# Substitutions in a minibinder against the immunity protein Imm6

The starting design is a 73-residue helical minibinder directed at the immunity protein Imm6 from Lachnospiraceae. All structures and binding effects described here come from computation rather than measurement.

Target sequence: MFHKRELRRMADQIELQKIHHCLRIIENIKKQIGDEDAVCYVEKAMDLTRKWLNDKTDVSQKLYDLLDDEECSLTLYQESEKDECVIEVWNCIIDAVAYICRKIYEEQGADYFPEPIELVDEDTYSRLIAGYEKCMKQ

Starting design: MLTNREKIREVLIKAIRRAEAKRLGIDPEEVDFDESISDEELYNALKELIKEHPKEFSGYRFALSRLGYFLSQ

Here is the predicted structure of the unmutated complex.
């Protein structure tokens, strides 16, 4: 039977494992994008996530900017894409980065999230896993 | 209870209301907006609005991408 503090610690470990899983998913599928500039931008999101994992630097806003910036962002790269297989890769990567972003906001104790990040939840993670399976079959 | 798709729709309609309210100088809640618009119509309208006014819709490109994902499923 778990003590209340041990249950909290296990929940924190599960969330950390999901963040590592998101990074592994991104690593495994990013090459299917094909556009080297786009892949480099995906790698910026991965590097920010690794920085947070290493020293807890608050990268939440920087991750959100990578998702949503009006001049250059993961969503803009997807928006210009026409290949259905690559669009599915982007859907998966965007969900993965969004899930990481939401969890970092939560861990930093943020009182306010960007409204679209407030919508990122465990259903987002479930969709990410299903999307990853599709990407691995193409 | 609202699904994630319905919540995304609400966020995007709210973004349109805020942009229109700013232009008109009124409260967003006072903006007349046809909330019977379909998700496909909303998506297409926002794609065009963002092209024409990218700074006014800064912060909502991700949400629009997620609505597009729901529509593709």
């Amino acid at each position: 039977m778990f003590h209340k503090r041990e249950l909290r610690r296990m929940a924190d470990q599960i969330e950390l494992q999901k963040i590592h899983h998101c990074l592994r998913i991104i690593e495994n599928i990013k090459k299917q994008i094909g556009d080297e500039d786009a892949v480099c931008y995906v790698e910026k999101a991965m590097d920010l996530t690794r920085k947070w994992l290493n020293d807890k630097t608050d990268v939440s806003q920087k991750l959100y900017d990578l998702l949503d910036d009006e001049e250059c962002s993961l969503t803009l790269y997807q928006e210009s894409e026409k290949d259905e297989c690559v669009i599915e890769v982007w859907n998966c990567i965007i969900d993965a980065v969004a899930y990481i972003c939401r969890k970092i906001y939560e861990e930093q104790g943020a009182d306010y999230f960007p409204e679209p990040i407030e919508l990122v939840d465990e259903d987002t993670y479930s969709r990410l896993i299903a999307g990853y399976e599709k990407c691995m079959k193409q | 209870m609202l699904t994630n798709r319905e919540k995304i729709r609400e966020v995007l309609i709210k973004a349109i209301r805020r942009a229109e309210a700013k232009r008109l100088g009124i409260d967003p809640e006072e903006v007349d907006f046809d909330e019977s618009i379909s998700d496909e119509e909303l998506y297409n309208a926002l794609k065009e609005l963002i092209k024409e006014h990218p700074k006014e819709f800064s912060g909502y490109r991700f949400a629009l991408s997620r609505l597009g994902y729901f529509l593709s499923q």

Residues below belong to the binder unless assigned to the target. Binder helix 1 lies along target Glu115 and Leu119, while helix 3 and the loop before it cover a surface running from target Tyr64 to Arg127. There, Phe62 sits among mostly nonpolar side chains, and Arg61 and Arg66 pair with target Glu79 and Asp95, respectively.

## F62Y

Phe62, in helix 3, rests against target Asp68, Thr75, Ile94, Ala98, Pro116 and Val120. The predicted binding outlook for F62Y is positive, and it becomes the running best. Tyr62 keeps the backbone hydrogen bond to target Asp68 and the contacts with target Ile94, Ala98, Pro116 and Val120. An aromatic ring seems to suit this pocket, but the hydroxyl shows no hydrogen bond that would explain the gain.

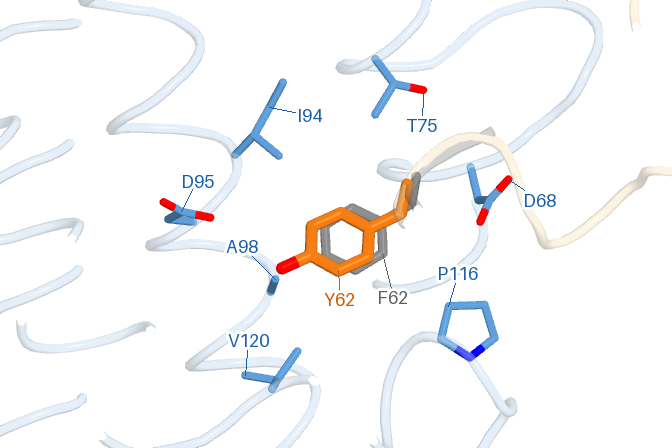
F62Y among target Asp68, Ile94, Ala98, Pro116 and Val120, with the old side chain gray, the new one orange and target residues blue. In every panel, a dashed line is a polar contact in that particular model; only those that persist from model to model count as bonds in the text.

## K47Q

Lys47, in helix 2, only grazes target Glu79. Predicted binding is essentially unaffected by K47Q, which is not kept. Gln47 has no lasting target contact, suggesting that the charge here contributes little.

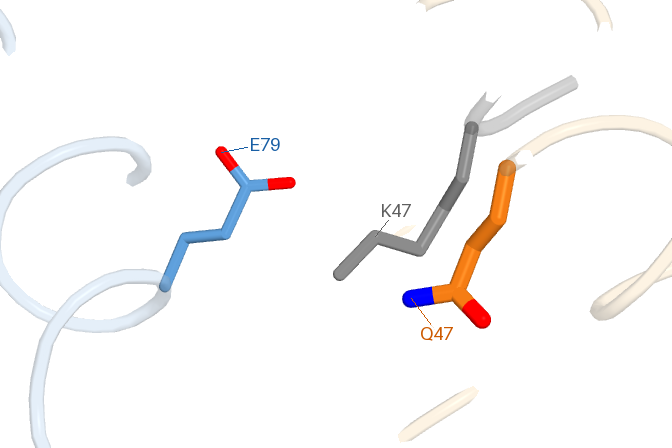
K47Q beside target Glu79.

## I8Y+F70Y

Ile8 in helix 1 leans on target Leu119, and Phe70 in helix 3 on target Arg127. Relative to the running best, I8Y+F70Y weakens the modelled association and is dropped. Both tyrosines keep those contacts, and Tyr8 adds a hydrogen bond to the backbone of target Pro116. However, Asn4 loses its hydrogen bonds to target Leu119 and Arg127. The larger ring may displace helix 1, though neither substitution is isolated.

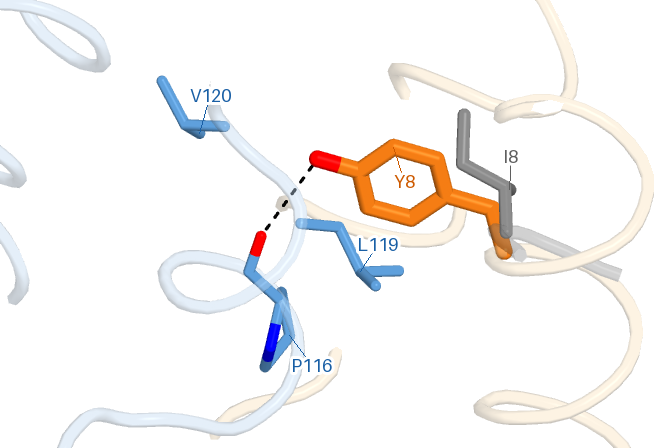
I8Y near target Pro116, Leu119 and Val120.

## Y62R

Tyr62 occupies the pocket lined by target Ile94, Ala98, Pro116 and Val120. With Y62R, predicted binding gets much worse, so tyrosine stays. The mutant cannot be placed reliably on the target, probably because a charged group is costly to bury among these nonpolar side chains.

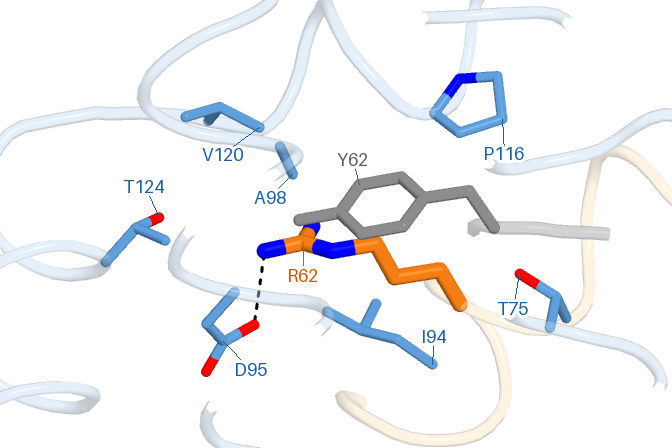
Y62R with target Ile94, Asp95, Ala98, Pro116 and Val120.

## A63K+R66H

In helix 3, Ala63 brushes target Pro116 and Leu119, while Arg66 hydrogen-bonds to target Gln78 and Asn91 and forms a salt bridge with target Asp95. The A63K+R66H mutant's predicted grip is far looser, and it is discarded. No dependable binding arrangement emerges. Crowding at position 63 or loss of the arginine's polar contacts could each be responsible.

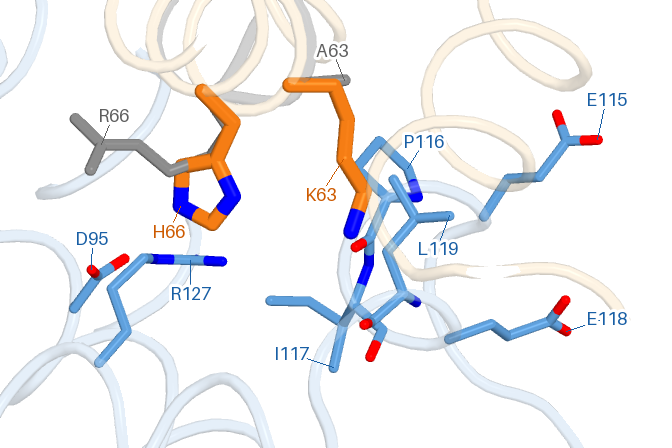
A63K+R66H laid onto the earlier design's pose, near target Asp95, Pro116, Leu119 and Arg127.

## K14H+S65Y

Lys14 in helix 1 forms a salt bridge with target Glu115, and Ser65 in helix 3 touches target Thr75. The computed outlook for K14H+S65Y is negative, and the pair is left behind. Tyr65 gains hydrogen bonds to target Asp95 and the backbone of target Asn91, but His14 loses the salt bridge, and Asn4 and Val11 let go of target Leu119. A looser helix 1 may outweigh the new contacts, although either substitution could cause it.

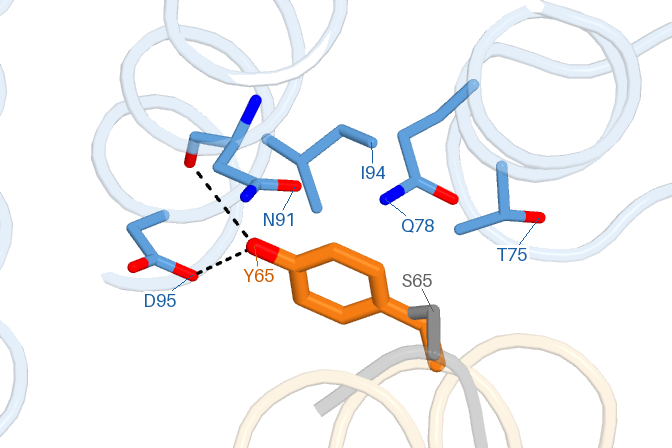
S65Y among target Thr75, Gln78, Asn91, Ile94 and Asp95.

## L46K

Leu46, in helix 2, has no persistent contact with the target. Predicted binding is enhanced by L46K, which joins the running best. Lys46 also stays clear of the target, while elsewhere Arg61 gains a hydrogen bond to the backbone of target Glu70 and a few other contacts shift. Added positive charge might suit this acidic target, but the contacts give no direct explanation.

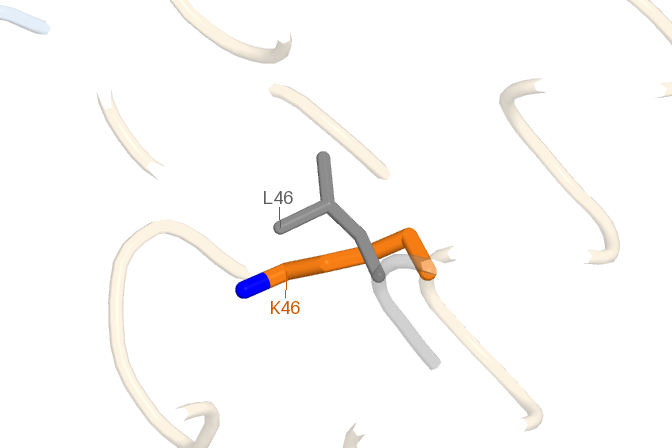
L46K, with no target residue close enough to be drawn.

## V11I+F70L

Val11 in helix 1 lies against target Glu115 and Leu119, and Phe70 now just skims target Arg127. Relative to the running best, V11I+F70L strengthens the predicted association, and both substitutions are carried forward. Ile11 keeps the valine's partners, Leu70 makes no regular contact, and Tyr62 now also reaches target Leu119. Isoleucine's extra carbon may fill the space better, but the credit belongs to the pair.

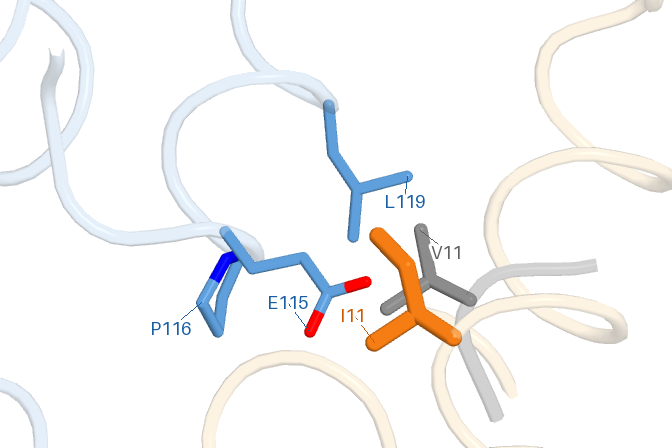
V11I beside target Glu115, Pro116 and Leu119.

## K14H+Y69V

Lys14 pairs with target Glu115, and Tyr69 in helix 3 lies across target Asn91 and Arg127. With K14H+Y69V, modelled binding gets much worse, and neither is kept. His14 makes only slight contact with target Glu115, and Val69 only slight contact with target Asn91. Losing a salt bridge and a broad aromatic surface together plausibly accounts for the drop, in unknown shares.

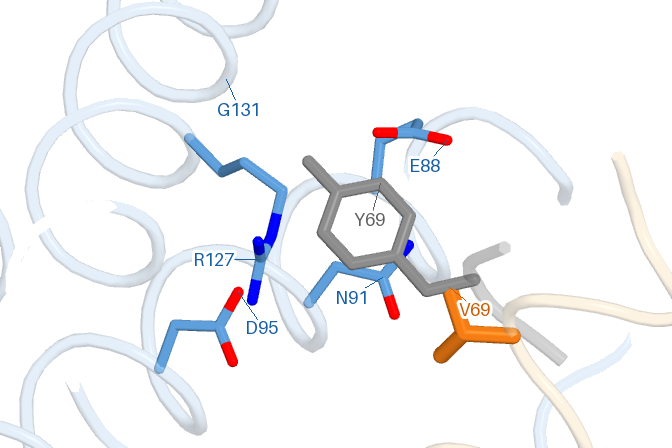
Y69V near target Glu88, Asn91 and Arg127.

## R66L

Arg66 hydrogen-bonds to target Asn91, rests on target Ile94 and pairs with target Asp95, despite the like charge of target Arg127 nearby. The R66L mutant's expected grip is far looser, so arginine stays. Leu66 gives up these contacts and touches target Leu119 instead. Nonpolar contact apparently cannot replace the salt bridge and hydrogen bond.

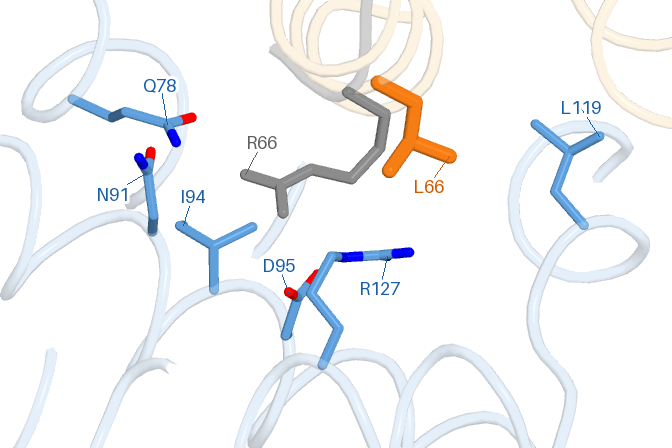
R66L with target Asn91, Ile94, Asp95, Leu119 and Arg127.

## R66H

The same arginine, linking target Asn91 and Asp95, now changes to histidine on its own. The predicted outlook for R66H is strongly negative, and it is rejected. The model finds no trustworthy placement, presumably because histidine is shorter and mostly uncharged. This substitution could therefore explain the A63K+R66H result without any help from Lys63.

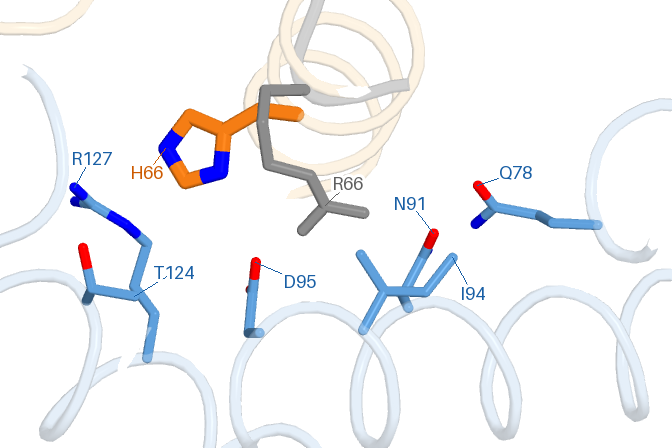
R66H near target Gln78, Asn91, Asp95 and Arg127.

## G59K

Gly59, in the loop before helix 3, makes glancing contact with target Glu70. Computed binding is about the same with G59K, and the running best stands. Lys59 lies against target Glu70 without forming a salt bridge, so the position seems to tolerate a long side chain while gaining little from it.

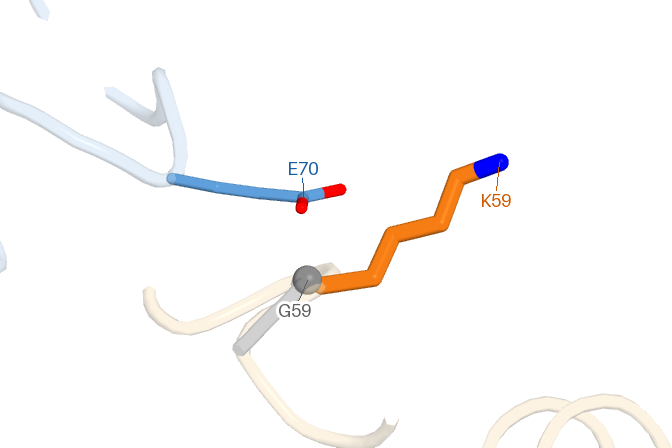
G59K beside target Glu70.

## I8M

Ile8 sits against target Leu119. Relative to the running best, I8M greatly weakens the predicted association and is not retained. Met8 still touches that leucine, but Tyr60 and Arg61 lose some of their target contacts. Together with I8Y+F70Y, this suggests that a compact, branched side chain seats helix 1 best, although the contacts do not explain so large a drop.

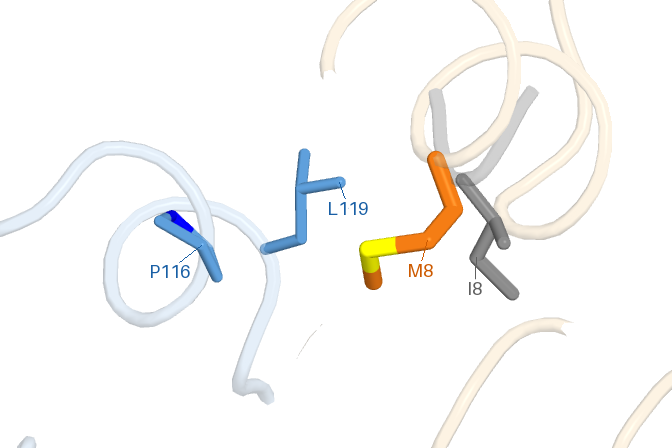
I8M beside target Pro116 and Leu119.

## A63I

Ala63 has only a light touch on target Leu119. With A63I, predicted binding gets worse, so alanine remains. Ile63 reaches target Pro116, but the salt bridge from Arg18 to target Glu115 disappears, as do some Tyr60 and Arg61 contacts. The added bulk may wedge the surfaces apart, which would also fit the mutant containing Lys63.

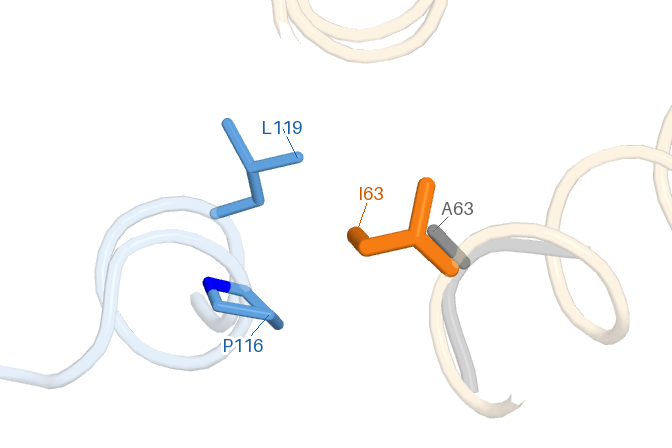
A63I beside target Pro116 and Leu119.

## R61I

Arg61, in helix 3, stretches over target Thr75 and Leu76, forms a salt bridge with target Glu79 and hydrogen-bonds to the backbone of target Glu70. The R61I mutant's modelled grip is far looser, and it is set aside. Its position on the target becomes uncertain, likely because isoleucine offers neither the reach nor the charge for this acidic patch.

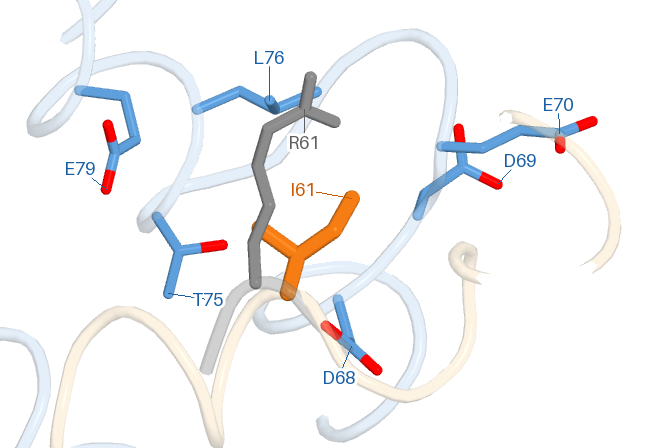
R61I among target Asp68, Glu70, Thr75, Leu76 and Glu79.

## R18W+Y60F

Arg18 in helix 1 forms a salt bridge with target Glu115, and Tyr60 in the loop hydrogen-bonds to the same glutamate. The predicted outlook for R18W+Y60F is negative, and the pair is dropped. Trp18 has no stable target contact, and Phe60 keeps only target Pro116. Depriving the glutamate of polar partners is the likely cost, though the two effects cannot be separated.

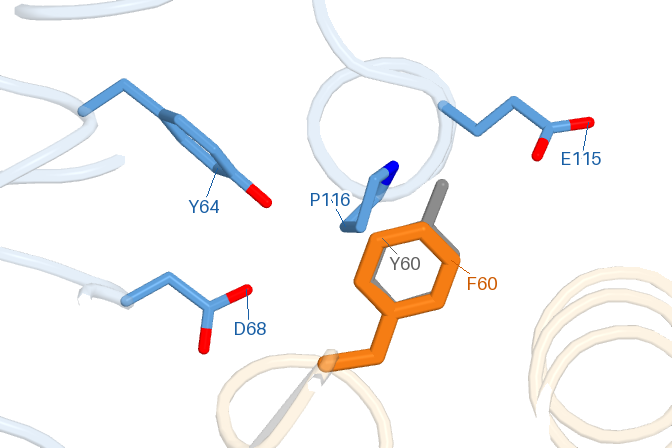
Y60F near target Tyr64, Asp68, Glu115 and Pro116.

## Y62K

Tyr62 is by now surrounded by target Leu67, Asp68, Thr75, Ile94, Ala98, Pro116, Leu119 and Val120. Predicted binding is sharply diminished by Y62K, which is not adopted. As with arginine, no reliable complex emerges, supporting the inference that this pocket prefers an aromatic ring to a flexible, charged chain.

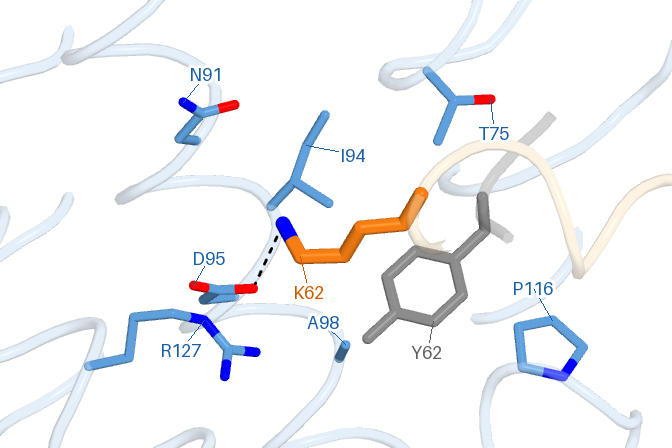
Y62K with target Thr75, Ile94, Asp95, Ala98 and Pro116.

## The best design and what the target favors

The best design overall carries V11I+L46K+F62Y+F70L. It is predicted to bind far better than the start, and its interface is modelled with confidence.

Final design: MLTNREKIREILIKAIRRAEAKRLGIDPEEVDFDESISDEELYNAKKELIKEHPKEFSGYRYALSRLGYLLSQ

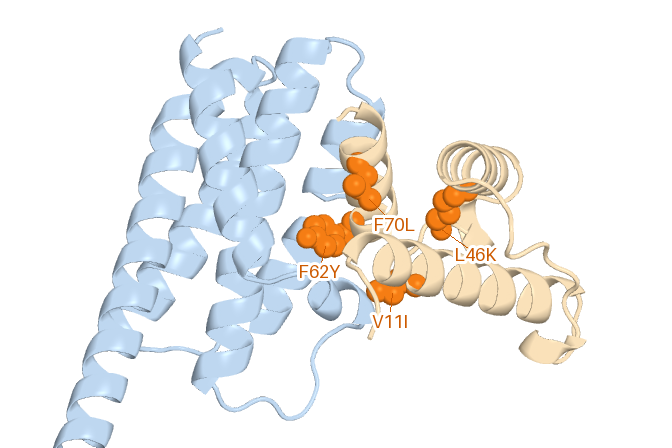
The final complex, with the target pale blue, the binder pale orange and side chains that differ from the start as orange spheres.

The predictions favor an aromatic residue at binder position 62, with tyrosine ahead of phenylalanine, flanked by arginines at 61 and 66 that reach target Glu79 and Asp95. They also favor isoleucine at 8 against target Leu119 and a small residue at 63. Lysine at 46 helps without touching the target, while positions 47 and 59 tolerate the substitutions tried.

Evidence from paired substitutions is less certain. It supports Ile11 together with Leu70, keeping Tyr69 across target Asn91 and Arg127, and keeping Lys14, Arg18 and Tyr60 around target Glu115.

The changes to avoid, according to the predictions, are a positive charge in the pocket at 62, loss of either flanking arginine, and added bulk at 63 or a longer side chain at 8. New local contacts are a poor guide when established ones are lost elsewhere.